Client: The target is a DUF4333 domain-containing protein from Mycobacteriaceae: MMRVRVGAAVLMGLVALSPAACSSKTTVKSDDAAKQVVKLVSDQNKFTPTDVKCPSDVEATKGAQFDCHFTGPRKVQYVAHMKIVKVDGERITCDIKVEKAP

The starting antibody Fv is: VH: EVQLVQSGAEVKKPGASVKVSCKASGYTLIDYAIHWVRQAPGQGLEWIGGISLKLELPFYRRKFQGRVTMTADTSTSTVYMELSSLRSEDTAVYYCARTLDDDYIFAYWGQGTLVTVSS VL: DVQVTQSPSSLSASVGDRVTITCRSSESLEDDDRPSGLSWYLHKPGKAPQLLIYEASTLQSGVPDRFSGSGSGTDFTLTISSLQPEDFATYYCQQYFFTPPTFGQGTKVEIK

In silico complex, binder last:
């Protein structure tokens, strides 16, 4: 279950949560998720992605999964598979797994 | 049978660089990351970083990020770690290791390479 | 970074003794979806480290069954049920639930 196929590294990160104003559901802000992907990648690489795109309507609940896309070195396209593993008040802990995009 | 064979011991002066090789055999090189772990005299084990050939990305521990470069040559099934701006505290045995899967479980290890940095 | 701390730092034992080493993590190394992200290694001077246990309790292939691991969350134990002459070594725990992976300070098991 937890072991995914070859070619990925498991990365852990924190995403700051901001509640949606008009909904009974709290969602992950795509800009905040993108910033966490940038931080995680740049903390481990001499590379800072500038074009990270994450979906906007992700419910901030344990088990939620979503994909962010970015361009890496040598213009290689990557996907960061995000999974919310813990929601603790205003703090979200995400599991991040990076693969090359198709 | 998985084997990782490393290059021989190196003696370097402070400020120099060292490049250690790790030749892999017994498996498909691209399927697993190769990591580097070191042990200074009288100290424990310290993870330096790794390289995923499938991702074409290295990933480094922050404290080394300005001084370490990890590369691979798929034609010779060899991974390299280069550490620059060497200091005396970089004296250590450097190990390459292959993961069990796409994780940080180090199932297979090279024999180690002693790098000595002395003035 | 997540710290793991071993105890004791060293111990003296005789062949045939039962040996217990503990590892404590500064953060929980589990959640509902993943097994505990903790491994144990044996290391002898002049040799490569050897993986003994991963996922807290899973024995690596080729490792004798006198080695066992237990624990969850923040507290983990390596047990050697009957110490053999080849088991005198330094033992390390390593967490890999969070990046970067980090090792304990080691526990040296010496002949009494």
């Amino acid at each position: 279950m937890m072991r995914v196929r070859v070619g990925a590294a498991v990365l852990m990160g924190l995403v700051a949560l901001s509640p949606a104003a008009c909904s009974s559901k709290t969602t992950v802000k795509s800009d905040d998720a993108a910033k966490q992907v940038v931080k995680l990648v740049s903390d481990q690489n001499k590379f800072t992605p500038t074009d990270v795109k994450c979906p906007s309507d992700v419910e901030a609940t344990k088990g939620a999964q979503f994909d962010c896309h970015f361009t890496g070195p040598r213009k290689v396209q990557y996907v960061a598979h995000m999974k919310i593993v813990k929601v603790d008040g205003e703090r979200i802990t995400c599991d991040i797994k990076v693969e090359k995009a198709p | 049978e998985v084997q990782l064979v490393q290059s021989g011991a190196e003696v370097k002066k402070p400020g120099a660089s060292v490049k250690v090789s790790c030749k892999a055999s017994g498996y498909t090189l691209i399927d697993y990351a190769i990591h580097w772990v070191r042990q200074a005299p009288g100290q424990g084990l310290e993870w330096i970083g790794g390289i995923s050939l499938k991702l074409e990305l290295p990933f480094y521990r922050r404290k080394f990020q300005g001084r370490v470069t990890m590369t691979a040559d798929t034609s010779t099934s060899t991974v390299y770690m280069e550490l620059s701006s060497l200091r005396s505290e970089d004296t250590a045995v450097y190990y390459c290791a292959r993961t069990l899967d796409d994780d940080y479980i180090f199932a297979y290890w090279g024999q180690g390479t002693l790098v000595t940095v002395s003035s | 970074d997540v710290q793991v701390t071993q105890s004791p730092s060293s111990l003296s034992a005789s062949v045939g003794d039962r040996v217990t080493i503990t590892c404590r993590s500064s953060e929980s190394l589990e959640d509902d979806d993943r097994p505990s992200g903790l491994s144990w290694y044996l290391h002898k001077p002049g040799k490569a480290p050897q993986l003994l246990i991963y996922e807290a309790s899973t024995l690596q292939s080729g490792v004798p069954d006198r080695f066992s691991g237990s624990g969850s969350g923040t507290d983990f134990t390596l047990t050697i049920s009957s110490l053999q002459p080849e088991d005198f070594a330094t033992y390390y725990c390593q967490q890999y639930f969070f990046t970067p992976p980090t090792f304990g300070q080691g526990t040296k098991v010496e002949i009494k």

Consultant: All the structures and binding outcomes here are computational predictions, not measurements.

Client: Numbering each chain sequentially, what does heavy D103Q do?

Consultant: The predicted effect is neutral. In CDR-H3, D103 forms a salt bridge with target R3, whereas glutamine finds no lasting partner and the pose shifts. That bridge seems dispensable, and the starting sequence remains the working design.

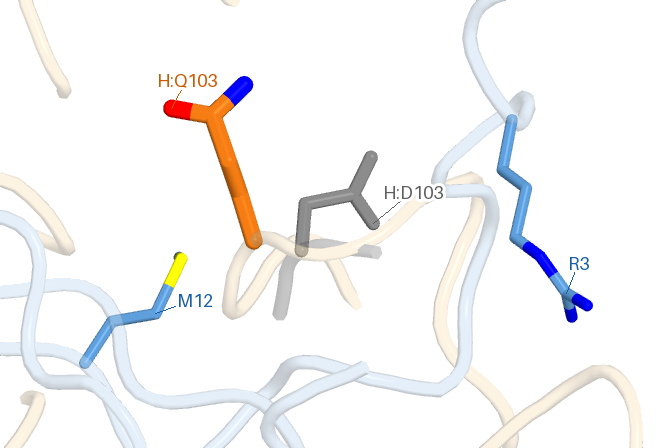
Heavy D103Q near target R3 and M12, with the old side chain gray, the new one orange and target residues blue. Here and below, any dashes link polar atoms that lie close in one sampled model; only those that persist from model to model count as bonds in the text.

Client: What about heavy I30T?

Consultant: Predicted binding is essentially unchanged. Neither residue at this CDR-H1 position keeps contact with the target, which probably explains the indifference. I30 stays.

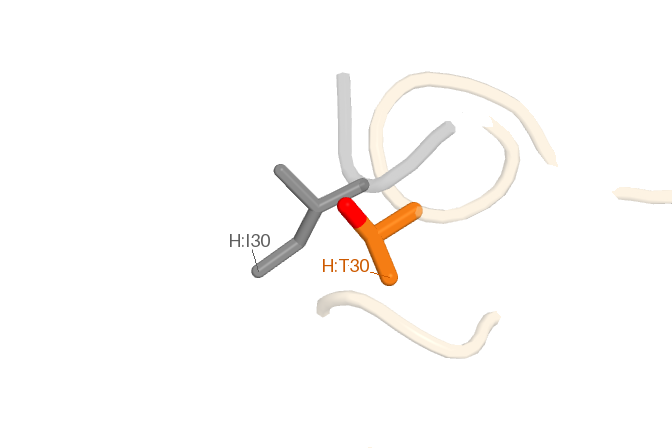
Heavy I30T, with no target residue near enough to show.

Client: And light Y54W?

Consultant: Its predicted effect is also neutral. The framework tyrosine only grazes target R3, and tryptophan makes no consistent contact. The pose shifts and heavy Y104 gains a hydrogen bond to the target V10 backbone, without evident net benefit. The mutation is not kept.

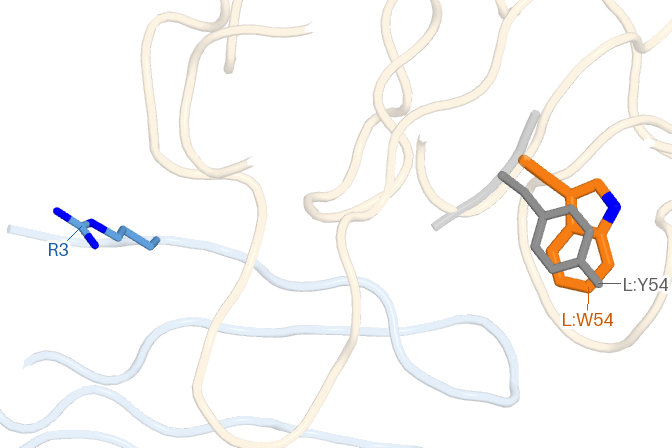
Light Y54W beside target R3.

Client: How does light D33Y fare?

Consultant: It is predicted to improve binding. This CDR-L1 aspartate has a salt bridge with target K83. Tyrosine instead rests against target K62, K83 and V85 and hydrogen-bonds to the G63 backbone. Lysines have long hydrocarbon stems, so together with valine they plausibly make a good bed for a ring. Y33 enters the working design.

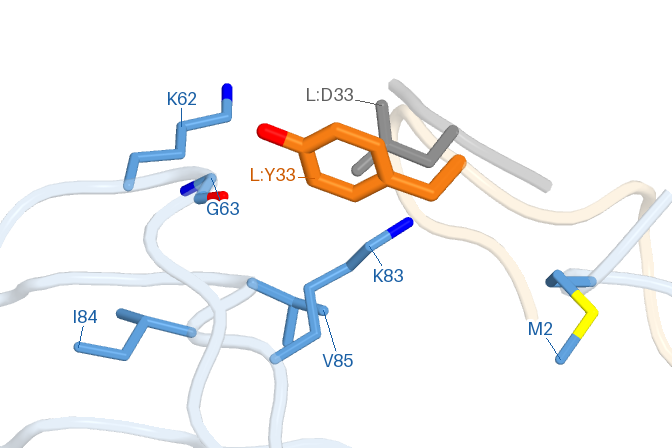
Light D33Y with target K62, G63, K83 and V85.

Client: What happens with heavy K54V?

Consultant: The predicted effect is strongly negative. The CDR-H2 lysine lies against target G7, while valine merely brushes target K100, although heavy L57 gains contact with target N45. A short, branched hydrophobic residue may suit this spot poorly, so K54 stays.

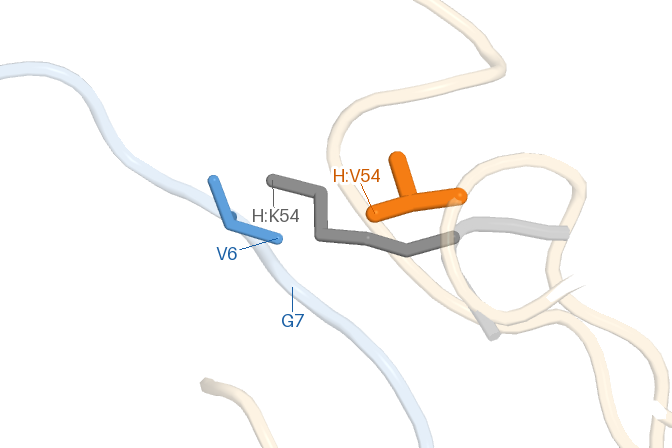
Heavy K54V near target V6 and G7.

Client: And its neighbour, heavy L55V?

Consultant: This variant is predicted to impair binding. The backbone hydrogen bond to target Y78 survives, but valine contacts target V10 rather than E99, and heavy Q65 loses its hydrogen bond to the target S42 backbone. Leucine's extra reach may matter, and the working design retains it.

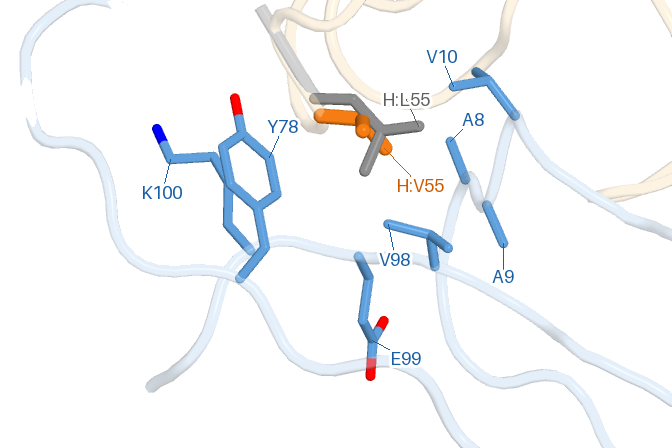
Heavy L55V with target V10, Y78 and E99.

Client: What does light D32Y do?

Consultant: It is predicted to impair binding severely. In CDR-L1, D32 both touches target K62 and pairs with its charge. Tyrosine keeps the touch but loses the salt bridge, and the pose moves. The charge appears important here, so D32 remains.

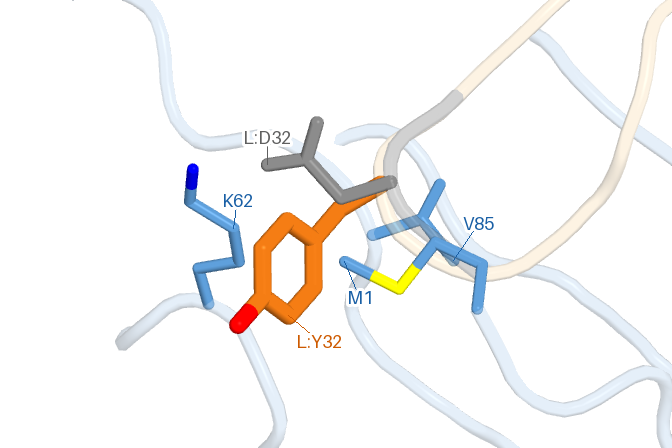
Light D32Y near target K62 and V85.

Client: How about heavy P58E?

Consultant: The predicted effect is positive. This CDR-H2 position keeps its backbone hydrogen bond to target N45, and glutamate adds a salt bridge with target R74, a likely source of the gain. As the pose shifts, heavy E56 gains a backbone hydrogen bond to target Y78, and heavy Y60 meets target K46. Heavy Q65 trades its packing against target N45 for a hydrogen bond to the target D43 backbone. E58 is carried forward.

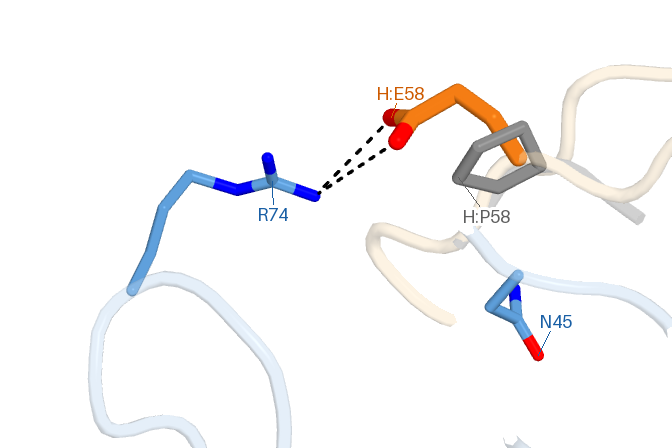
Heavy P58E beside target N45 and R74.

Client: What about heavy K54D?

Consultant: Binding is predicted to stay about the same. In the current pose, lysine only skims target K100. Aspartate hydrogen-bonds to the target G7 backbone and, through its own backbone, to K100. Since either charge is tolerated and valine is not, polarity may matter more than the sign of the charge. The working design keeps K54.

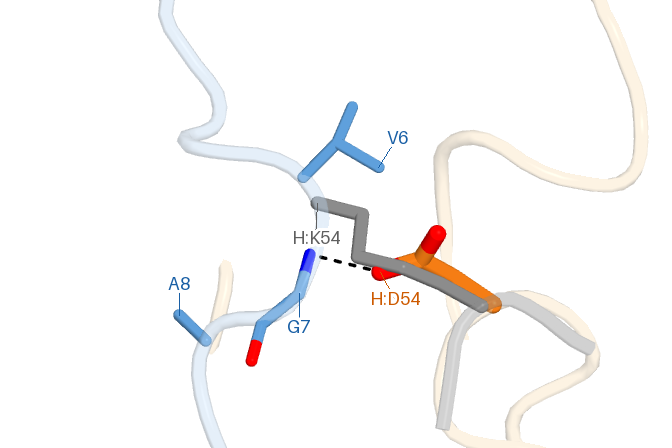
Heavy K54D near target V6, G7 and A8.

Client: And heavy E58L?

Consultant: Here the predicted effect is sharply negative. Leucine loses the salt bridge to target R74 and the backbone bond to N45, leaving faint contact with target Q44 and N45. In the shifted pose, heavy T69 also loses its hydrogen bond to target K46. Light R34 settles against target D95, and heavy R62 escapes the like charge of target K39, but apparently neither compensates. E58 stays.

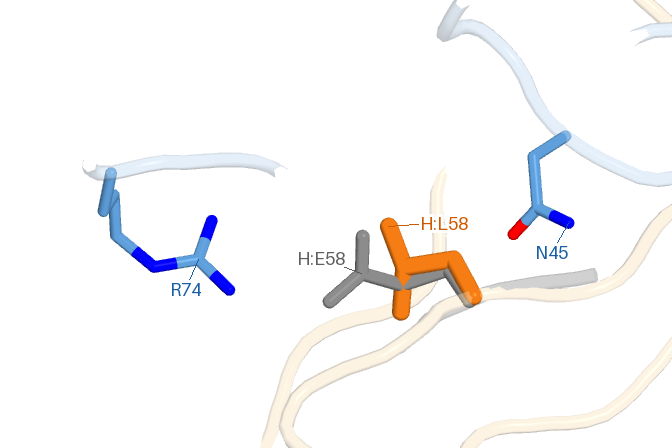
Heavy E58L beside target N45 and R74.

Client: What comes of light Y33E?

Consultant: The mutation is predicted to impair binding. Glutamate lies along target K83 and forms a salt bridge with it, but gives up tyrosine's contacts with K62 and V85. The pose shifts, bringing heavy D102 against target R5. Broad packing seems worth more than a charge pair here, so Y33 is retained.

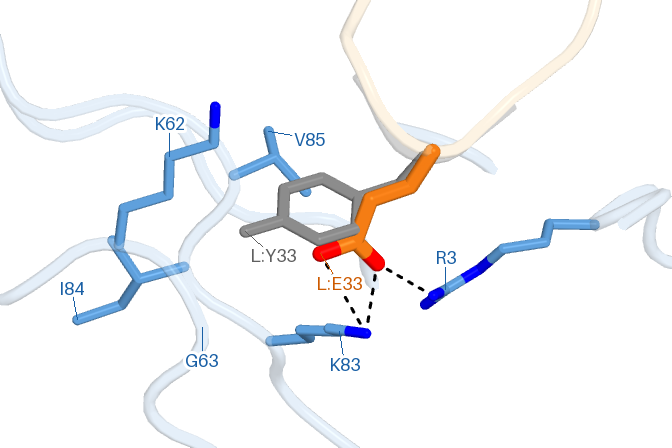
Light Y33E with target K62, K83 and V85.

Client: And the reversion, light Y33D?

Consultant: Its predicted effect is negative too. The pose moves, and aspartate holds no stable contact in place of tyrosine's packing across target K62, K83 and V85. That supports the same reading, and tyrosine stays.

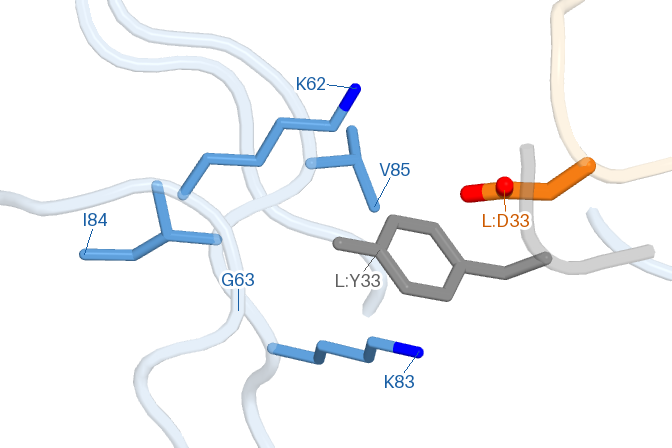
Light Y33D with target K62, K83 and V85.

Client: How does heavy L57Y fare?

Consultant: It is predicted to impair binding greatly. This CDR-H2 leucine nestles against target P73 and Y78. Tyrosine may be too bulky or polar there, but the variant cannot be placed reliably, so its contacts are unknown. L57 remains.

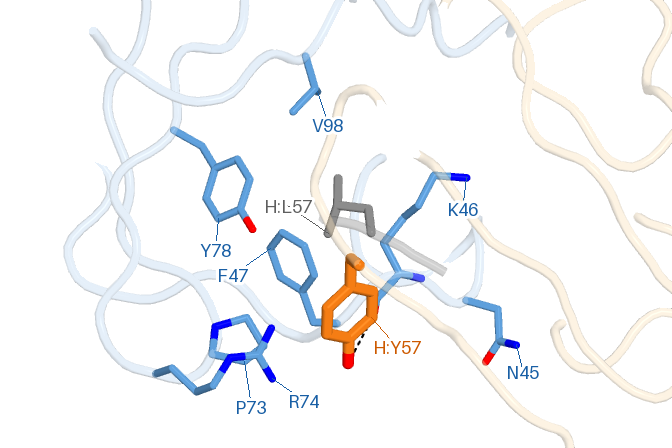
Heavy L57Y near target P73 and Y78.

Client: What about light D31N?

Consultant: This one is predicted to improve binding. The CDR-L1 aspartate touches target R5 and forms a salt bridge with it, but also sits near the negative target D95. Asparagine gives up R5, hydrogen-bonds to D95 and contacts target V85. Turning repulsion into a hydrogen bond probably helps, as may heavy R62 no longer sitting near target K39. N31 joins the working design.

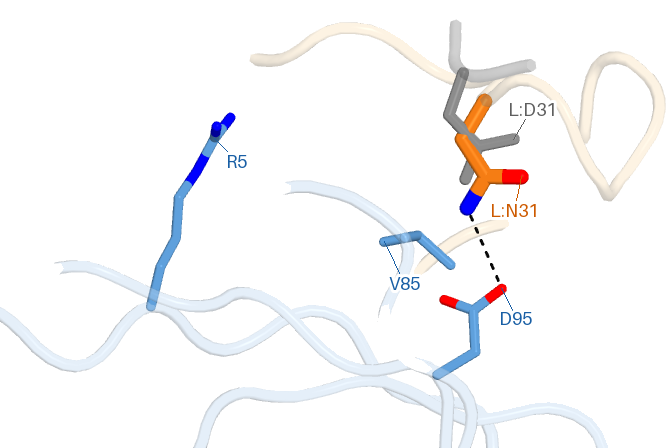
Light D31N with target R5, V85 and D95.

Client: And heavy L55R?

Consultant: The predicted effect is heavily negative. Leucine contacts target E99 and makes a backbone hydrogen bond to target Y78. Arginine might look like a partner for E99, but no trustworthy pose emerges, so contacts cannot explain the result. Taken with valine, it suggests that leucine's shape matters. L55 stays.

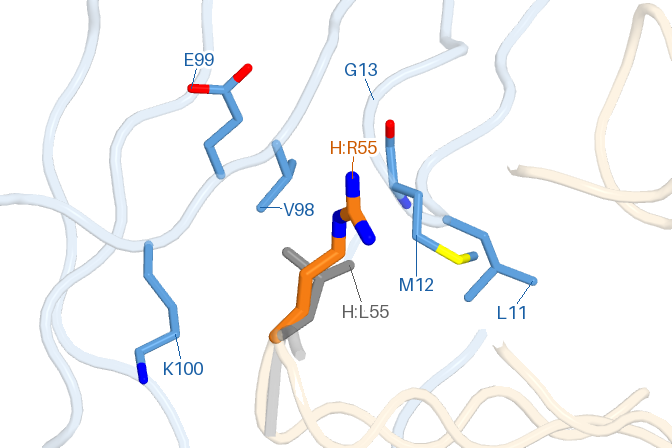
Heavy L55R laid onto the earlier design's pose, near target L11, V98, E99 and K100.

Client: Which design comes out best overall?

Consultant: The one carrying heavy P58E, light D31N and light D33Y, which is predicted to bind far better than the start: VH: EVQLVQSGAEVKKPGASVKVSCKASGYTLIDYAIHWVRQAPGQGLEWIGGISLKLELEFYRRKFQGRVTMTADTSTSTVYMELSSLRSEDTAVYYCARTLDDDYIFAYWGQGTLVTVSS VL: DVQVTQSPSSLSASVGDRVTITCRSSESLENDYRPSGLSWYLHKPGKAPQLLIYEASTLQSGVPDRFSGSGSGTDFTLTISSLQPEDFATYYCQQYFFTPPTFGQGTKVEIK

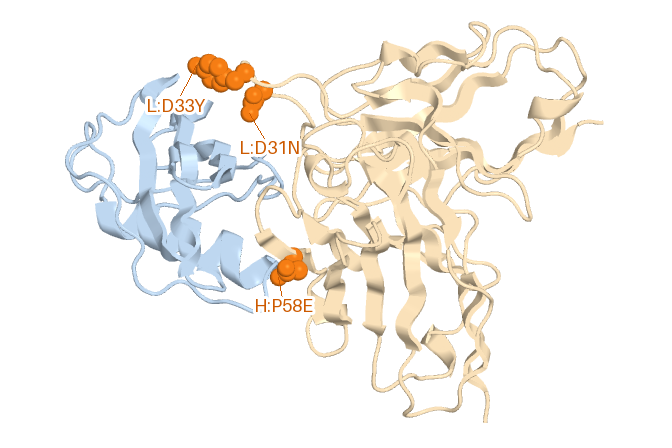
The whole final complex, with the target pale blue, the binder pale orange and the mutated side chains as orange spheres.

Client: So what does this target want from a binder?

Consultant: The predictions favor an interface built on CDR-H2 and CDR-L1. On the heavy chain, they favor leucines at 55 and 57, against target E99 and the P73 and Y78 patch, and glutamate at 58, facing target R74. Heavy E56 and R62 add salt bridges to target K100 and D43, though no variant tests them.

On the light chain, they favor a neutral hydrogen-bonding residue at 31 beside target D95, an acid at 32 for target K62, and tyrosine at 33 across target K62, K83 and V85. Light R34, also untested, pairs with target D95.

They argue against valine at heavy 54, valine or arginine at heavy 55, tyrosine at heavy 57 or light 32, leucine at heavy 58, and acids at light 31 or 33. Each salt bridge needs judging in its surroundings: those at heavy 58 and light 32 appear valuable, the one at heavy 103 seems expendable, and at light 33 broad packing is preferred.